Scientist: The target is bacterial translation initiation factor IF-1, a small protein that helps start protein synthesis. Target sequence: MKNNVTTIEGEVIENLPNTLFKIHLDESEKIIIGYLSGKMRKHYIKILPGDRVKVEMTPYDLDRGRIVYRKSS
The binder is an antibody Fv, a heavy-chain and a light-chain variable domain, each numbered straight along its own sequence. Starting design: VH: QVQLVQSGAEVKKPGASVKLSCKASGYTFTDYYTHWVRQAPGQSLEWLGWINPEYDVTQYSQKFQDRVTITRDTSARTSYMELSSLRSGDTAVYFCARKKSRSSGTPLEYWGKGTLVTVSS VL: DIQMTQSPDSLAVSLGERATINCKSSQSLFYSLVQKNLLAWYQQKPGQPPKVLIYWASTRASGVPDRFSASGSGTDFTLTISSLQAADVAVYYCHQSYSSRETFGQGTKVEIK

Predicted starting complex, target first:
Amino acid sequence: MKNNVTTIEGEVIENLPNTLFKIHLDESEKIIIGYLSGKMRKHYIKILPGDRVKVEMTPYDLDRGRIVYRKSS
Amino acid sequence: QVQLVQSGAEVKKPGASVKLSCKASGYTFTDYYTHWVRQAPGQSLEWLGWINPEYDVTQYSQKFQDRVTITRDTSARTSYMELSSLRSGDTAVYFCARKKSRSSGTPLEYWGKGTLVTVSS
Amino acid sequence: DIQMTQSPDSLAVSLGERATINCKSSQSLFYSLVQKNLLAWYQQKPGQPPKVLIYWASTRASGVPDRFSASGSGTDFTLTISSLQAADVAVYYCHQSYSSRETFGQGTKVEIK
């Protein structure tokens, strides 16, 4: 089984209900829905608009990604 | 079978608003974005925006962002597009459409028949 | 914001001859995540919604005759109809989905000469 996960950088634009985030990706200018990784949830990481994030994405879903890193704004 | 059923034709005066509907069937409504595209008589296709009905997230064309609002009612499996401050140049057929797959990188494969909006004094 | 410019605006071609339509984008449409150019071609006949012909710049949609082909990458794309038939009289649009703000080209009208 090959793992097709790519890490893409972006900016958090808006917090959404249920701990989701509207993210603007750097490369494509796409707007996606981000969700926290289990590790970030476990460590109570807070995400705010303007934060820089790294998002794990697959080629199978261009519209959702898993947030694995946050750099505070 | 995927179907997008659009509301009937509208006649409006300049300055009014119009709200059009697009009812989905044959697929899980919340799994796919609904796009709105218009075409004035004899003119090019113009993309207006999309909605992610699962999370109520939208994106709009830069040209229309001040006047267009796209919403949805998930229980009714229906998307709505509202255009405000109508002018004669808004006379067009308004389509709703859905992508081939859940990936936004695929083309707009399924289209409604379109709704004619006529704006005249 | 990505501008899509087609050329020519209209094209008259004899039956059985080749029709060539160009589309240029204001920025690259190659998305590294999927390794594809997120560019599609549509055919539209009067009174009908558009029909997909090509996506990912060169992939022919199901049921589309093989006389339709397309190529290109980055910012320059081409749709070719190898032997024009009467049924191919239509307006053709390119469309980018690279950005969340999607855009269409202005269209190219293909007629029989």
What does the site look like?

Colleague: It mixes greasy and charged patches. Heavy-chain Trp50, Tyr55 and Val57 cover the target's Leu16, Leu20, Ile31 and Ile33, with Val57 also against the target's Lys22. Heavy-chain Tyr33 and Ser104 meet the target's Asp63. On the other side, light-chain Leu33 and Val34 sit against the target's Pro59 and Leu62, while light-chain Tyr31, Ser97, Tyr98 and Ser100 line the strand edge around the target's Ser28, Lys30 and Ile31. The structures are computed, and so is the direction of every binding change; no measurement confirms either.

Scientist: The first round has one mutation, heavy-chain Thr58 to Arg, in CDR-H2. What happens?

Colleague: It is predicted to be neutral, so the best design so far stays as it is. Thr58 only grazes the target's Lys22, and Arg58 does the same. Arg and Lys are both positive, so a plausible inference is that the longer side chain finds no attractive partner here.

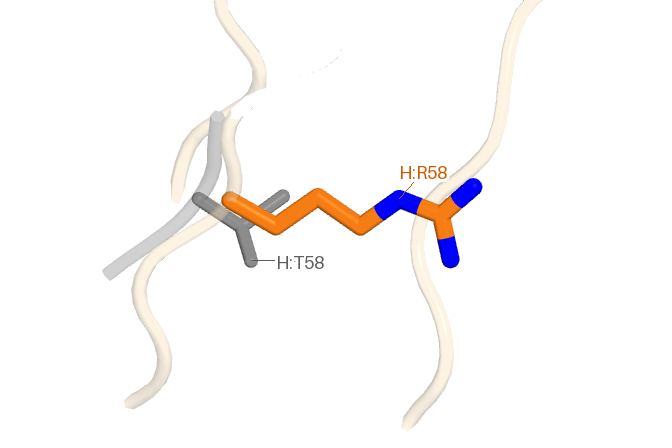
Heavy-chain Thr58 to Arg, old side chain gray and new one orange; target residues would be blue, but none is close enough to be drawn. Each close-up shows one of several predicted models, with close polar atoms joined by dashes; some don't hold up in repeat predictions, and the text doesn't count them.

Scientist: The next round pairs heavy-chain Thr106 to Tyr, in CDR-H3, with light-chain Ser99 to Thr, in CDR-L3. Do they help?

Colleague: Predicted affinity rises, and both mutations are carried forward. The contacts don't say why. Position 106 has no lasting contact with the target before or after, and Thr99 keeps the same light touch on the target's Ser28, Glu29 and Lys30 that Ser99 had. Since the two arrive together, neither can be given the credit.

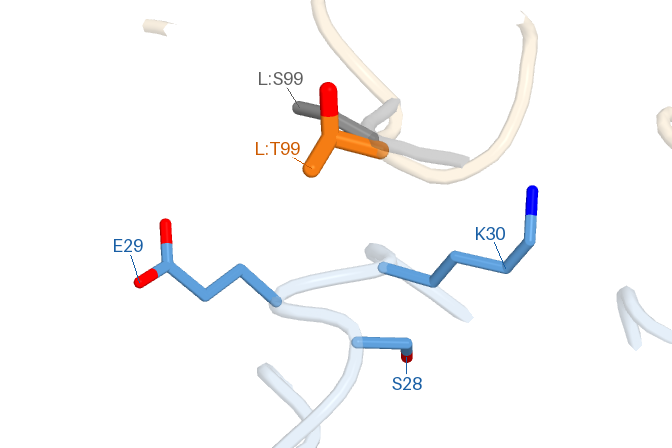
Light-chain Ser99 to Thr, with the target's Ser28, Glu29 and Lys30.

Scientist: Now two mutations in CDR-H3: heavy-chain Ser103 to Gly and Gly105 to Trp. Does the loop accept them?

Colleague: The pair is predicted to destabilize the complex, and neither mutation is kept. Trp105 lies against the target's Leu62, which Gly105 only brushes, while Gly103 loses Ser103's slight touch on Leu62. Next door, Ser104 loses its backbone hydrogen bond to the target's Asp63. Perhaps the greasy contact doesn't repay that lost polar one, though the pair leaves the blame unassigned.

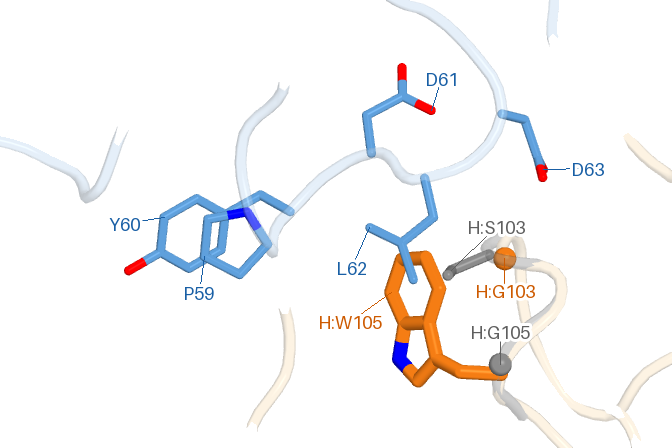
Heavy-chain Gly105 to Trp and Ser103 to Gly, with the target's Pro59, Tyr60, Asp61, Leu62 and Asp63.

Scientist: Light-chain Tyr98 to Asn, in CDR-L3, swaps an aromatic ring for a small polar group. Is the ring needed?

Colleague: Apparently not: the mutation is predicted to be tolerated, with no real change, and the best design so far keeps Tyr98. The ring rests on the target's Ser28; Asn98 hydrogen-bonds to Ser28 instead. The backbone hydrogen bond from position 98 to the target's Lys30 survives. Nearby, light-chain Tyr31 and Ser32 gain contacts with the target's Glu27, while heavy-chain Ser104 loses a hydrogen bond to Lys30. The gains and losses may roughly cancel.

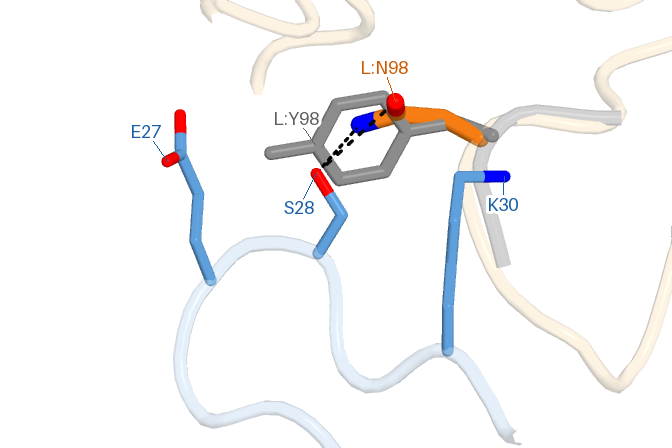
Light-chain Tyr98 to Asn, with the target's Glu27, Ser28 and Lys30.

Scientist: What about heavy-chain Gly105 to Arg in CDR-H3 together with light-chain Tyr31 to Leu in CDR-L1?

Colleague: Together they are predicted to be deleterious, and both are dropped. Arg105 does gain contacts, with a hydrogen bond to the target's Ser28 and its chain against Lys30 and Leu62. But it brings a positive charge close to Lys30, which is also positive, and that repulsion may contribute. Leu31 gives up Tyr31's contacts with Ser28, Lys30 and Leu62 for a faint one with the target's Glu27. The round cannot say which mutation matters more.

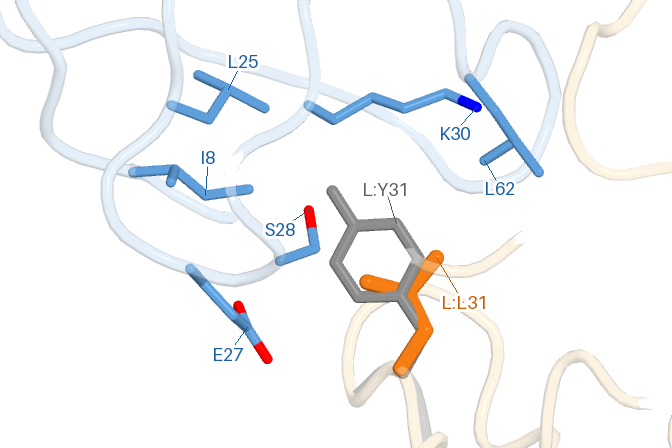
Light-chain Tyr31 to Leu, with the target's Ile8, Leu25, Glu27, Ser28, Lys30 and Leu62.

Scientist: Light-chain Leu38 to Trp, also in CDR-L1, adds a lot of bulk. Is there room?

Colleague: Predicted affinity falls sharply, so Leu38 stays. Leu38 makes only slight contact with the target's Lys30 and Leu62. The model cannot place Trp38 reliably, so there are no new contacts to interpret. The size of the ring suggests a poor fit, but that is only an inference.

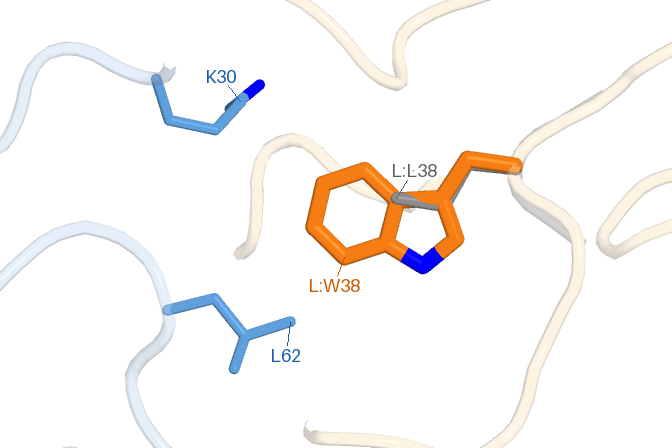
Light-chain Leu38 to Trp, with the target's Lys30 and Leu62.

Scientist: Another tryptophan, this time heavy-chain Gln59 to Trp in CDR-H2. Does it fare differently?

Colleague: Yes, it is predicted to be beneficial, and Trp59 joins the best design so far. Gln59 just grazes the target's Ile31, whereas Trp59 lies firmly against both Ile31 and Lys22. A broad aromatic surface suits a greasy isoleucine and the carbon chain of a lysine, which probably explains the gain. It is the only mutation in the round, so the credit is its own.

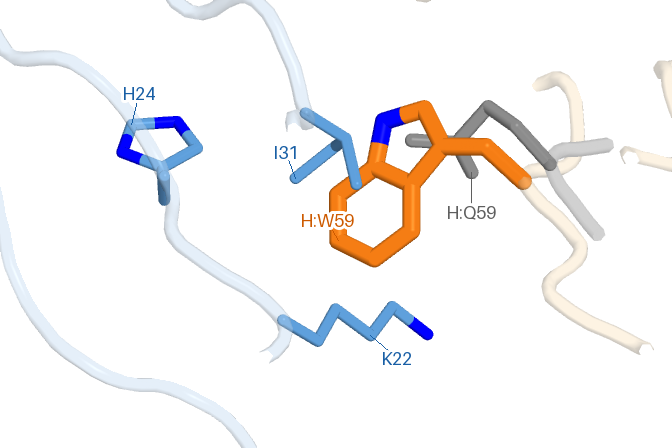
Heavy-chain Gln59 to Trp, with the target's Lys22, His24 and Ile31.

Scientist: Light-chain Tyr31 comes up again in CDR-L1, now alone and cut down to Ala. What does losing the ring cost?

Colleague: Little, if anything. Tyr31 to Ala is predicted to be neutral, and the best design so far keeps Tyr31. The ring touches the target's Ser28, Lys30 and Leu62, and Ala31 makes no lasting contact at all. So those contacts seem to add little to the predicted binding. That also hints that losing Tyr31 was not the main trouble in the earlier round with Arg105.

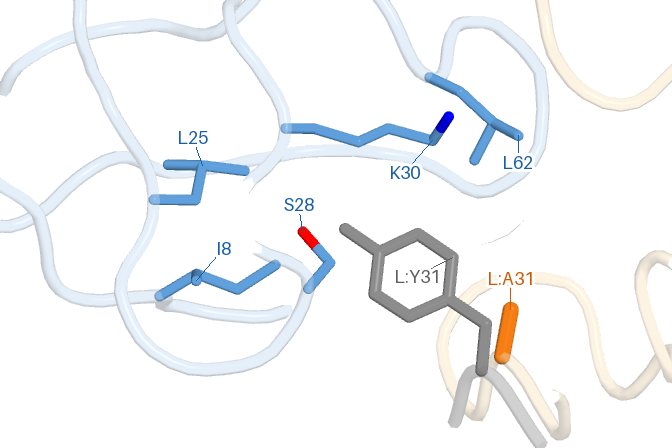
Light-chain Tyr31 to Ala, with the target's Ile8, Leu25, Ser28, Lys30 and Leu62.

Scientist: Heavy-chain Tyr33 to Arg, in CDR-H1, puts a positive charge near the target's acidic Asp63. Does that pay?

Colleague: No gain is predicted; affinity stays about level, and Tyr33 remains. Tyr33 rests its ring on Asp63. Arg33 forms a salt bridge with Asp63 instead, and its side chain hydrogen-bonds to the backbone of the target's Ile31. The new charge pairing may simply balance the loss of the aromatic contact.

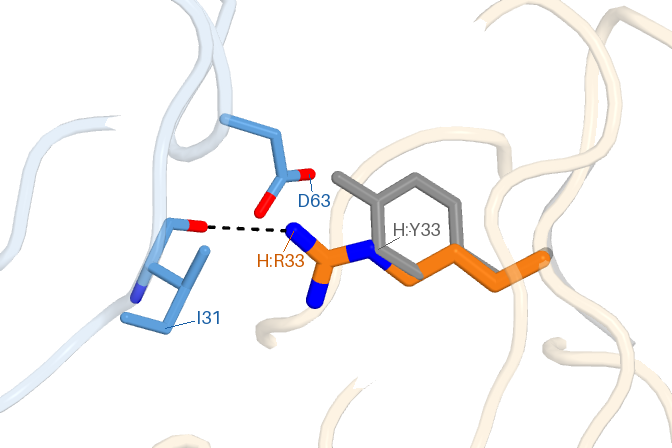
Heavy-chain Tyr33 to Arg, with the target's Ile31 and Asp63.

Scientist: Two small mutations next: heavy-chain Ser103 to Gly in CDR-H3 and light-chain Ser97 to Thr in CDR-L3. Are they harmless?

Colleague: They are predicted to be damaging as a pair, and both are left out. The contacts hardly explain it. Gly103 loses a slight touch on the target's Leu62 but keeps one on Asp63, and Thr97 keeps the backbone hydrogen bond to the target's Lys30 that Ser97 makes. Nothing separates the two effects.

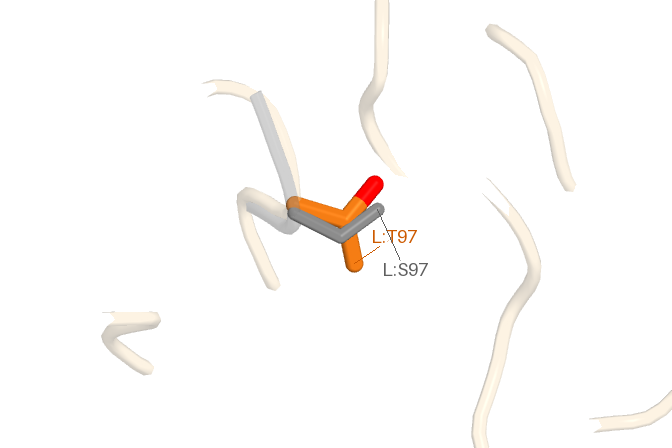
Light-chain Ser97 to Thr; no target residue is close enough to be drawn.

Scientist: Now light-chain Leu33 to Ile in CDR-L1, with light-chain Thr99 back to Ser in CDR-L3. How does that go?

Colleague: This round is predicted to destabilize the complex strongly, so Leu33 and Thr99 both stay. Leu33 sits against the target's Met57, Thr58, Pro59 and Leu62. Ile33 loses Thr58 but reaches Thr6 and Ile8. Ser99 loses a faint touch on the target's Lys30, and light-chain Ser100 gains a backbone-to-backbone hydrogen bond with Glu29. These contacts don't account for so large a drop, and the mutations are not tested apart here.

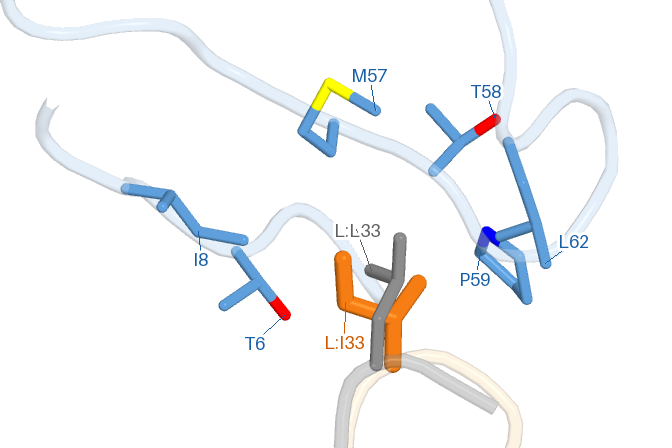
Light-chain Leu33 to Ile, with the target's Thr6, Ile8, Met57, Thr58, Pro59 and Leu62.

Scientist: Heavy-chain position 58 in CDR-H2 returns, this time Thr58 to Asp, alongside light-chain Ser32 to Lys in CDR-L1. What does the opposite charge do?

Colleague: Predicted affinity increases, and both mutations are carried forward. In the best design so far, Thr58 makes a backbone hydrogen bond to the target's Lys22. Asp58 keeps it and adds a salt bridge with the same lysine. Lys32, like Ser32, has no lasting contact with the target. The attraction between Asp58 and Lys22 is the likelier source of the gain, but the round does not isolate it.

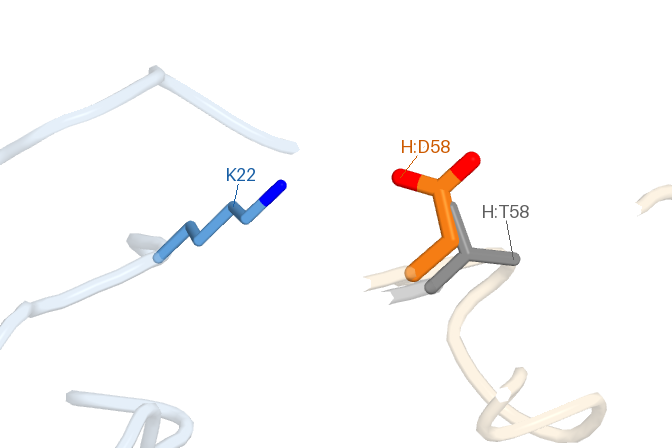
Heavy-chain Thr58 to Asp, with the target's Lys22.

Scientist: Next, heavy-chain Tyr33 to Lys in CDR-H1 and light-chain Tyr98 to Gln in CDR-L3. Can both tyrosines go at once?

Colleague: The pair is predicted to be highly deleterious, and both tyrosines stay. Tyr33 offers the target's Asp63 its ring and a hydrogen bond; Lys33 replaces them with a salt bridge. Gln98 keeps the backbone hydrogen bond to the target's Lys30 but loses the contact with Ser28. Heavy-chain Ser104 also loses both its hydrogen bonds to Asp63. Perhaps one salt bridge cannot make up for all that, though the shares remain unknown.

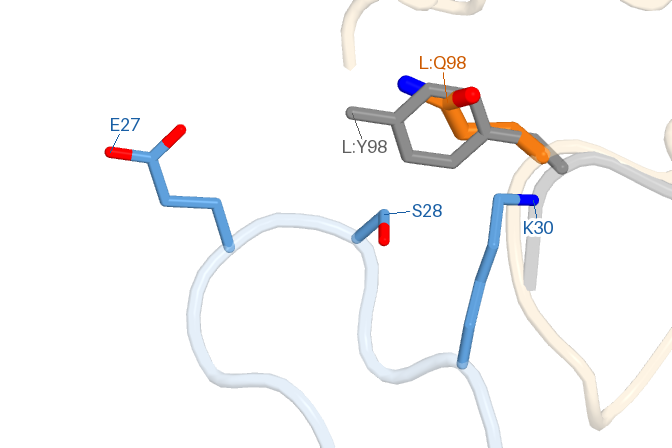
Light-chain Tyr98 to Gln, with the target's Glu27, Ser28 and Lys30.

Scientist: Heavy-chain Gly105 to Ile, in CDR-H3, finally tests that glycine alone. Is a greasy side chain welcome?

Colleague: It is predicted to be damaging, so Gly105 stays. Ile105 does settle against the target's Leu62, which Gly105 only brushes. But heavy-chain Ser104 loses both hydrogen bonds to the target's Asp63, and light-chain Tyr31 loses its contact with Leu62. As with Trp105, the greasy gain probably doesn't cover the polar loss.

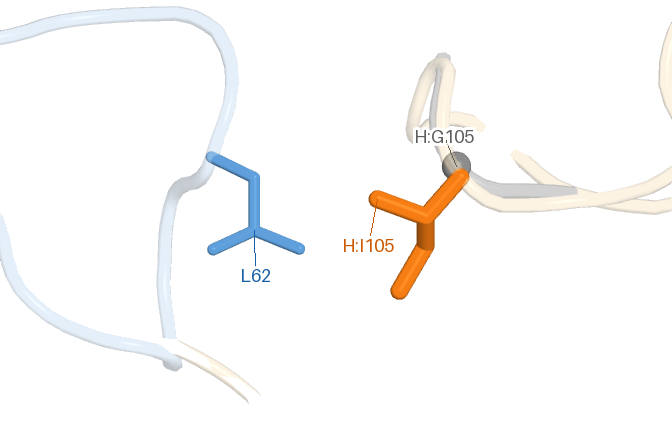
Heavy-chain Gly105 to Ile, with the target's Leu62.

Scientist: Then heavy-chain Gly105 to Arg in CDR-H3 with light-chain Thr99 to Tyr in CDR-L3. Do two larger side chains do better together?

Colleague: Far from it: predicted affinity decreases markedly, and neither is kept. Yet contacts are gained. Arg105 lies against the target's Leu62 and its side chain hydrogen-bonds to the backbone of Pro59. Tyr99 touches the target's Ser28 as well as Glu29, where Thr99 has only Glu29. Heavy-chain Tyr55 even gains a hydrogen bond to the target's Arg64. The contacts leave the drop unexplained, a reminder that more of them need not mean tighter predicted binding.

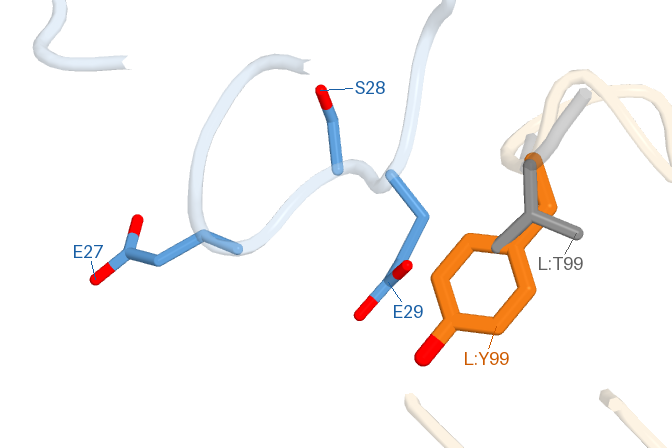
Light-chain Thr99 to Tyr, with the target's Glu27, Ser28 and Glu29.

Scientist: Heavy-chain Arg102 to Lys, in CDR-H3, keeps the charge. Does anything change?

Colleague: Hardly; it is predicted to be tolerated, and Arg102 stays in the best design so far. Both side chains only skim the target's Asp63. Each is positive, so the similar result is reasonable.

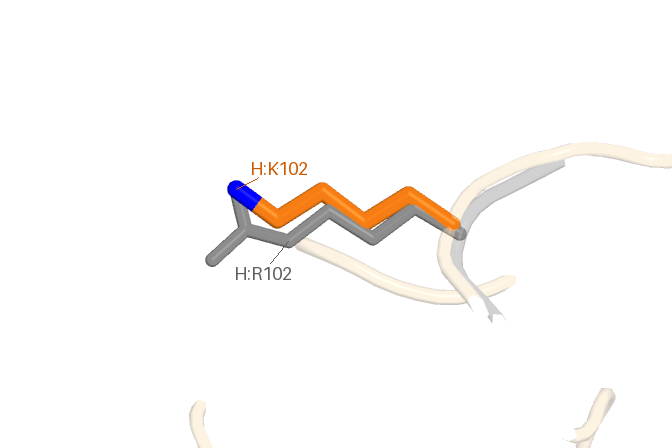
Heavy-chain Arg102 to Lys; no target residue is close enough to be drawn.

Scientist: In CDR-L3, light-chain Tyr98 to Arg now comes with Thr99 to Ile. What is the verdict?

Colleague: The pair is predicted to be neutral, and the best design so far keeps Tyr98 and Thr99. Arg98 still touches the target's Ser28 and adds a side-chain hydrogen bond to its backbone, but the backbone hydrogen bond to Lys30 is gone. Ile99 stays against Glu29, as Thr99 does, and light-chain Ser100 gains a backbone-to-backbone hydrogen bond with Glu29. Gains and losses may offset each other.

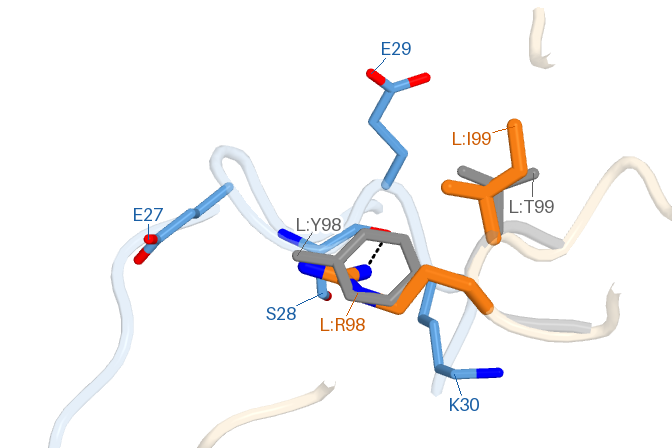
Light-chain Tyr98 to Arg and Thr99 to Ile, with the target's Glu27, Ser28, Glu29 and Lys30.

Scientist: And heavy-chain Ser104 to Gly in CDR-H3 with light-chain Leu33 to Met in CDR-L1?

Colleague: Together they are predicted to be severely damaging, and both are rejected. Ser104 holds the target's Asp63 through side-chain and backbone hydrogen bonds; Gly104 merely skims Asp63 and Leu62. Met33 keeps all of Leu33's contacts and adds the target's Thr6. Glycine has no side chain to bond with, so the loss at Asp63 is the more visible cause, but the pair doesn't prove it.

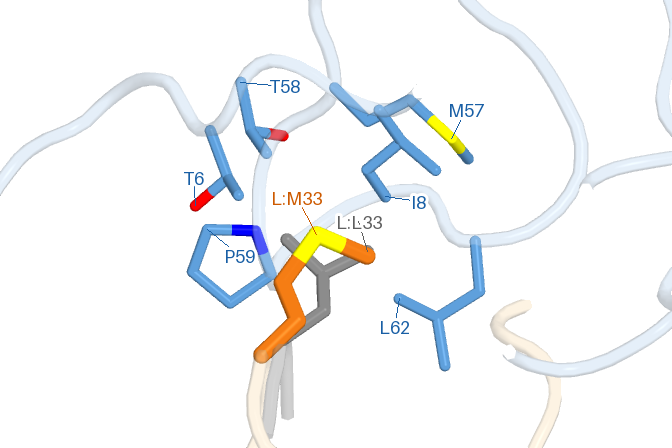
Light-chain Leu33 to Met, with the target's Thr6, Ile8, Met57, Thr58, Pro59 and Leu62.

Scientist: Where does that leave the design?

Colleague: The overall best is the version reached with Asp58 and Lys32. It carries heavy-chain Asp58, Trp59 and Tyr106 and light-chain Lys32 and Thr99, and its predicted affinity is far above the starting design's. Final design: VH: QVQLVQSGAEVKKPGASVKLSCKASGYTFTDYYTHWVRQAPGQSLEWLGWINPEYDVDWYSQKFQDRVTITRDTSARTSYMELSSLRSGDTAVYFCARKKSRSSGYPLEYWGKGTLVTVSS VL: DIQMTQSPDSLAVSLGERATINCKSSQSLFYKLVQKNLLAWYQQKPGQPPKVLIYWASTRASGVPDRFSASGSGTDFTLTISSLQAADVAVYYCHQSYTSRETFGQGTKVEIK

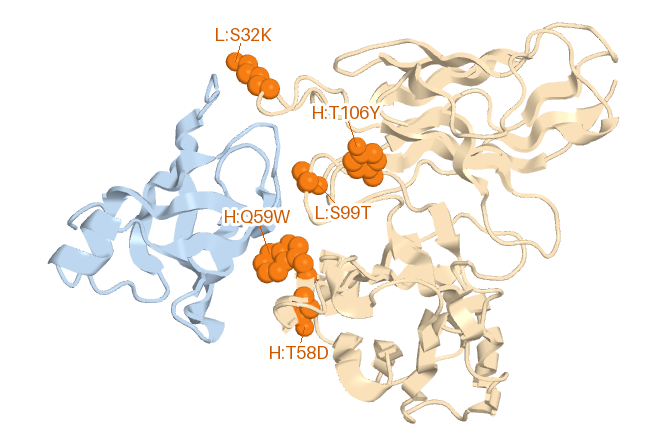
The whole final complex, target pale blue and binder pale orange, with the side chains that differ from the start as orange spheres.

Scientist: So what does this target want from a binder?

Colleague: The predictions favor a broad, greasy CDR-H2 with one acid in it. Heavy-chain Trp50, Tyr55 and Val57 cover the target's leucines and isoleucines, and Trp59 extends that cover over Ile31 and Lys22. That is the clearest single gain. At heavy-chain 58, an acid facing Lys22 looks better than a positive charge, though Asp58 was only tried together with Lys32.

Around the target's Asp63, the predictions favor keeping heavy-chain Ser104, a small polar residue, and leaving Gly105 bare. Every larger side chain tried at 105 scores worse, and Ile does so alone. Heavy-chain Tyr33 can become Arg without predicted cost; Lys there was tried only in a failing pair.

On the light chain, Leu33 is best left alone against Met57, Pro59 and Leu62, although both its replacements came with a partner mutation. Leu38 should not become Trp. Tyr31 and Tyr98 are more forgiving, since Ala31 and Asn98 are each tolerated alone. At 99, Thr is a reasonable choice, with its own share of the gain unresolved.

What to avoid, then, is bulk in tight loop positions, positive charge beside the target's lysines, and any trade that gives up the polar hold on Asp63 for a little more grease on Leu62.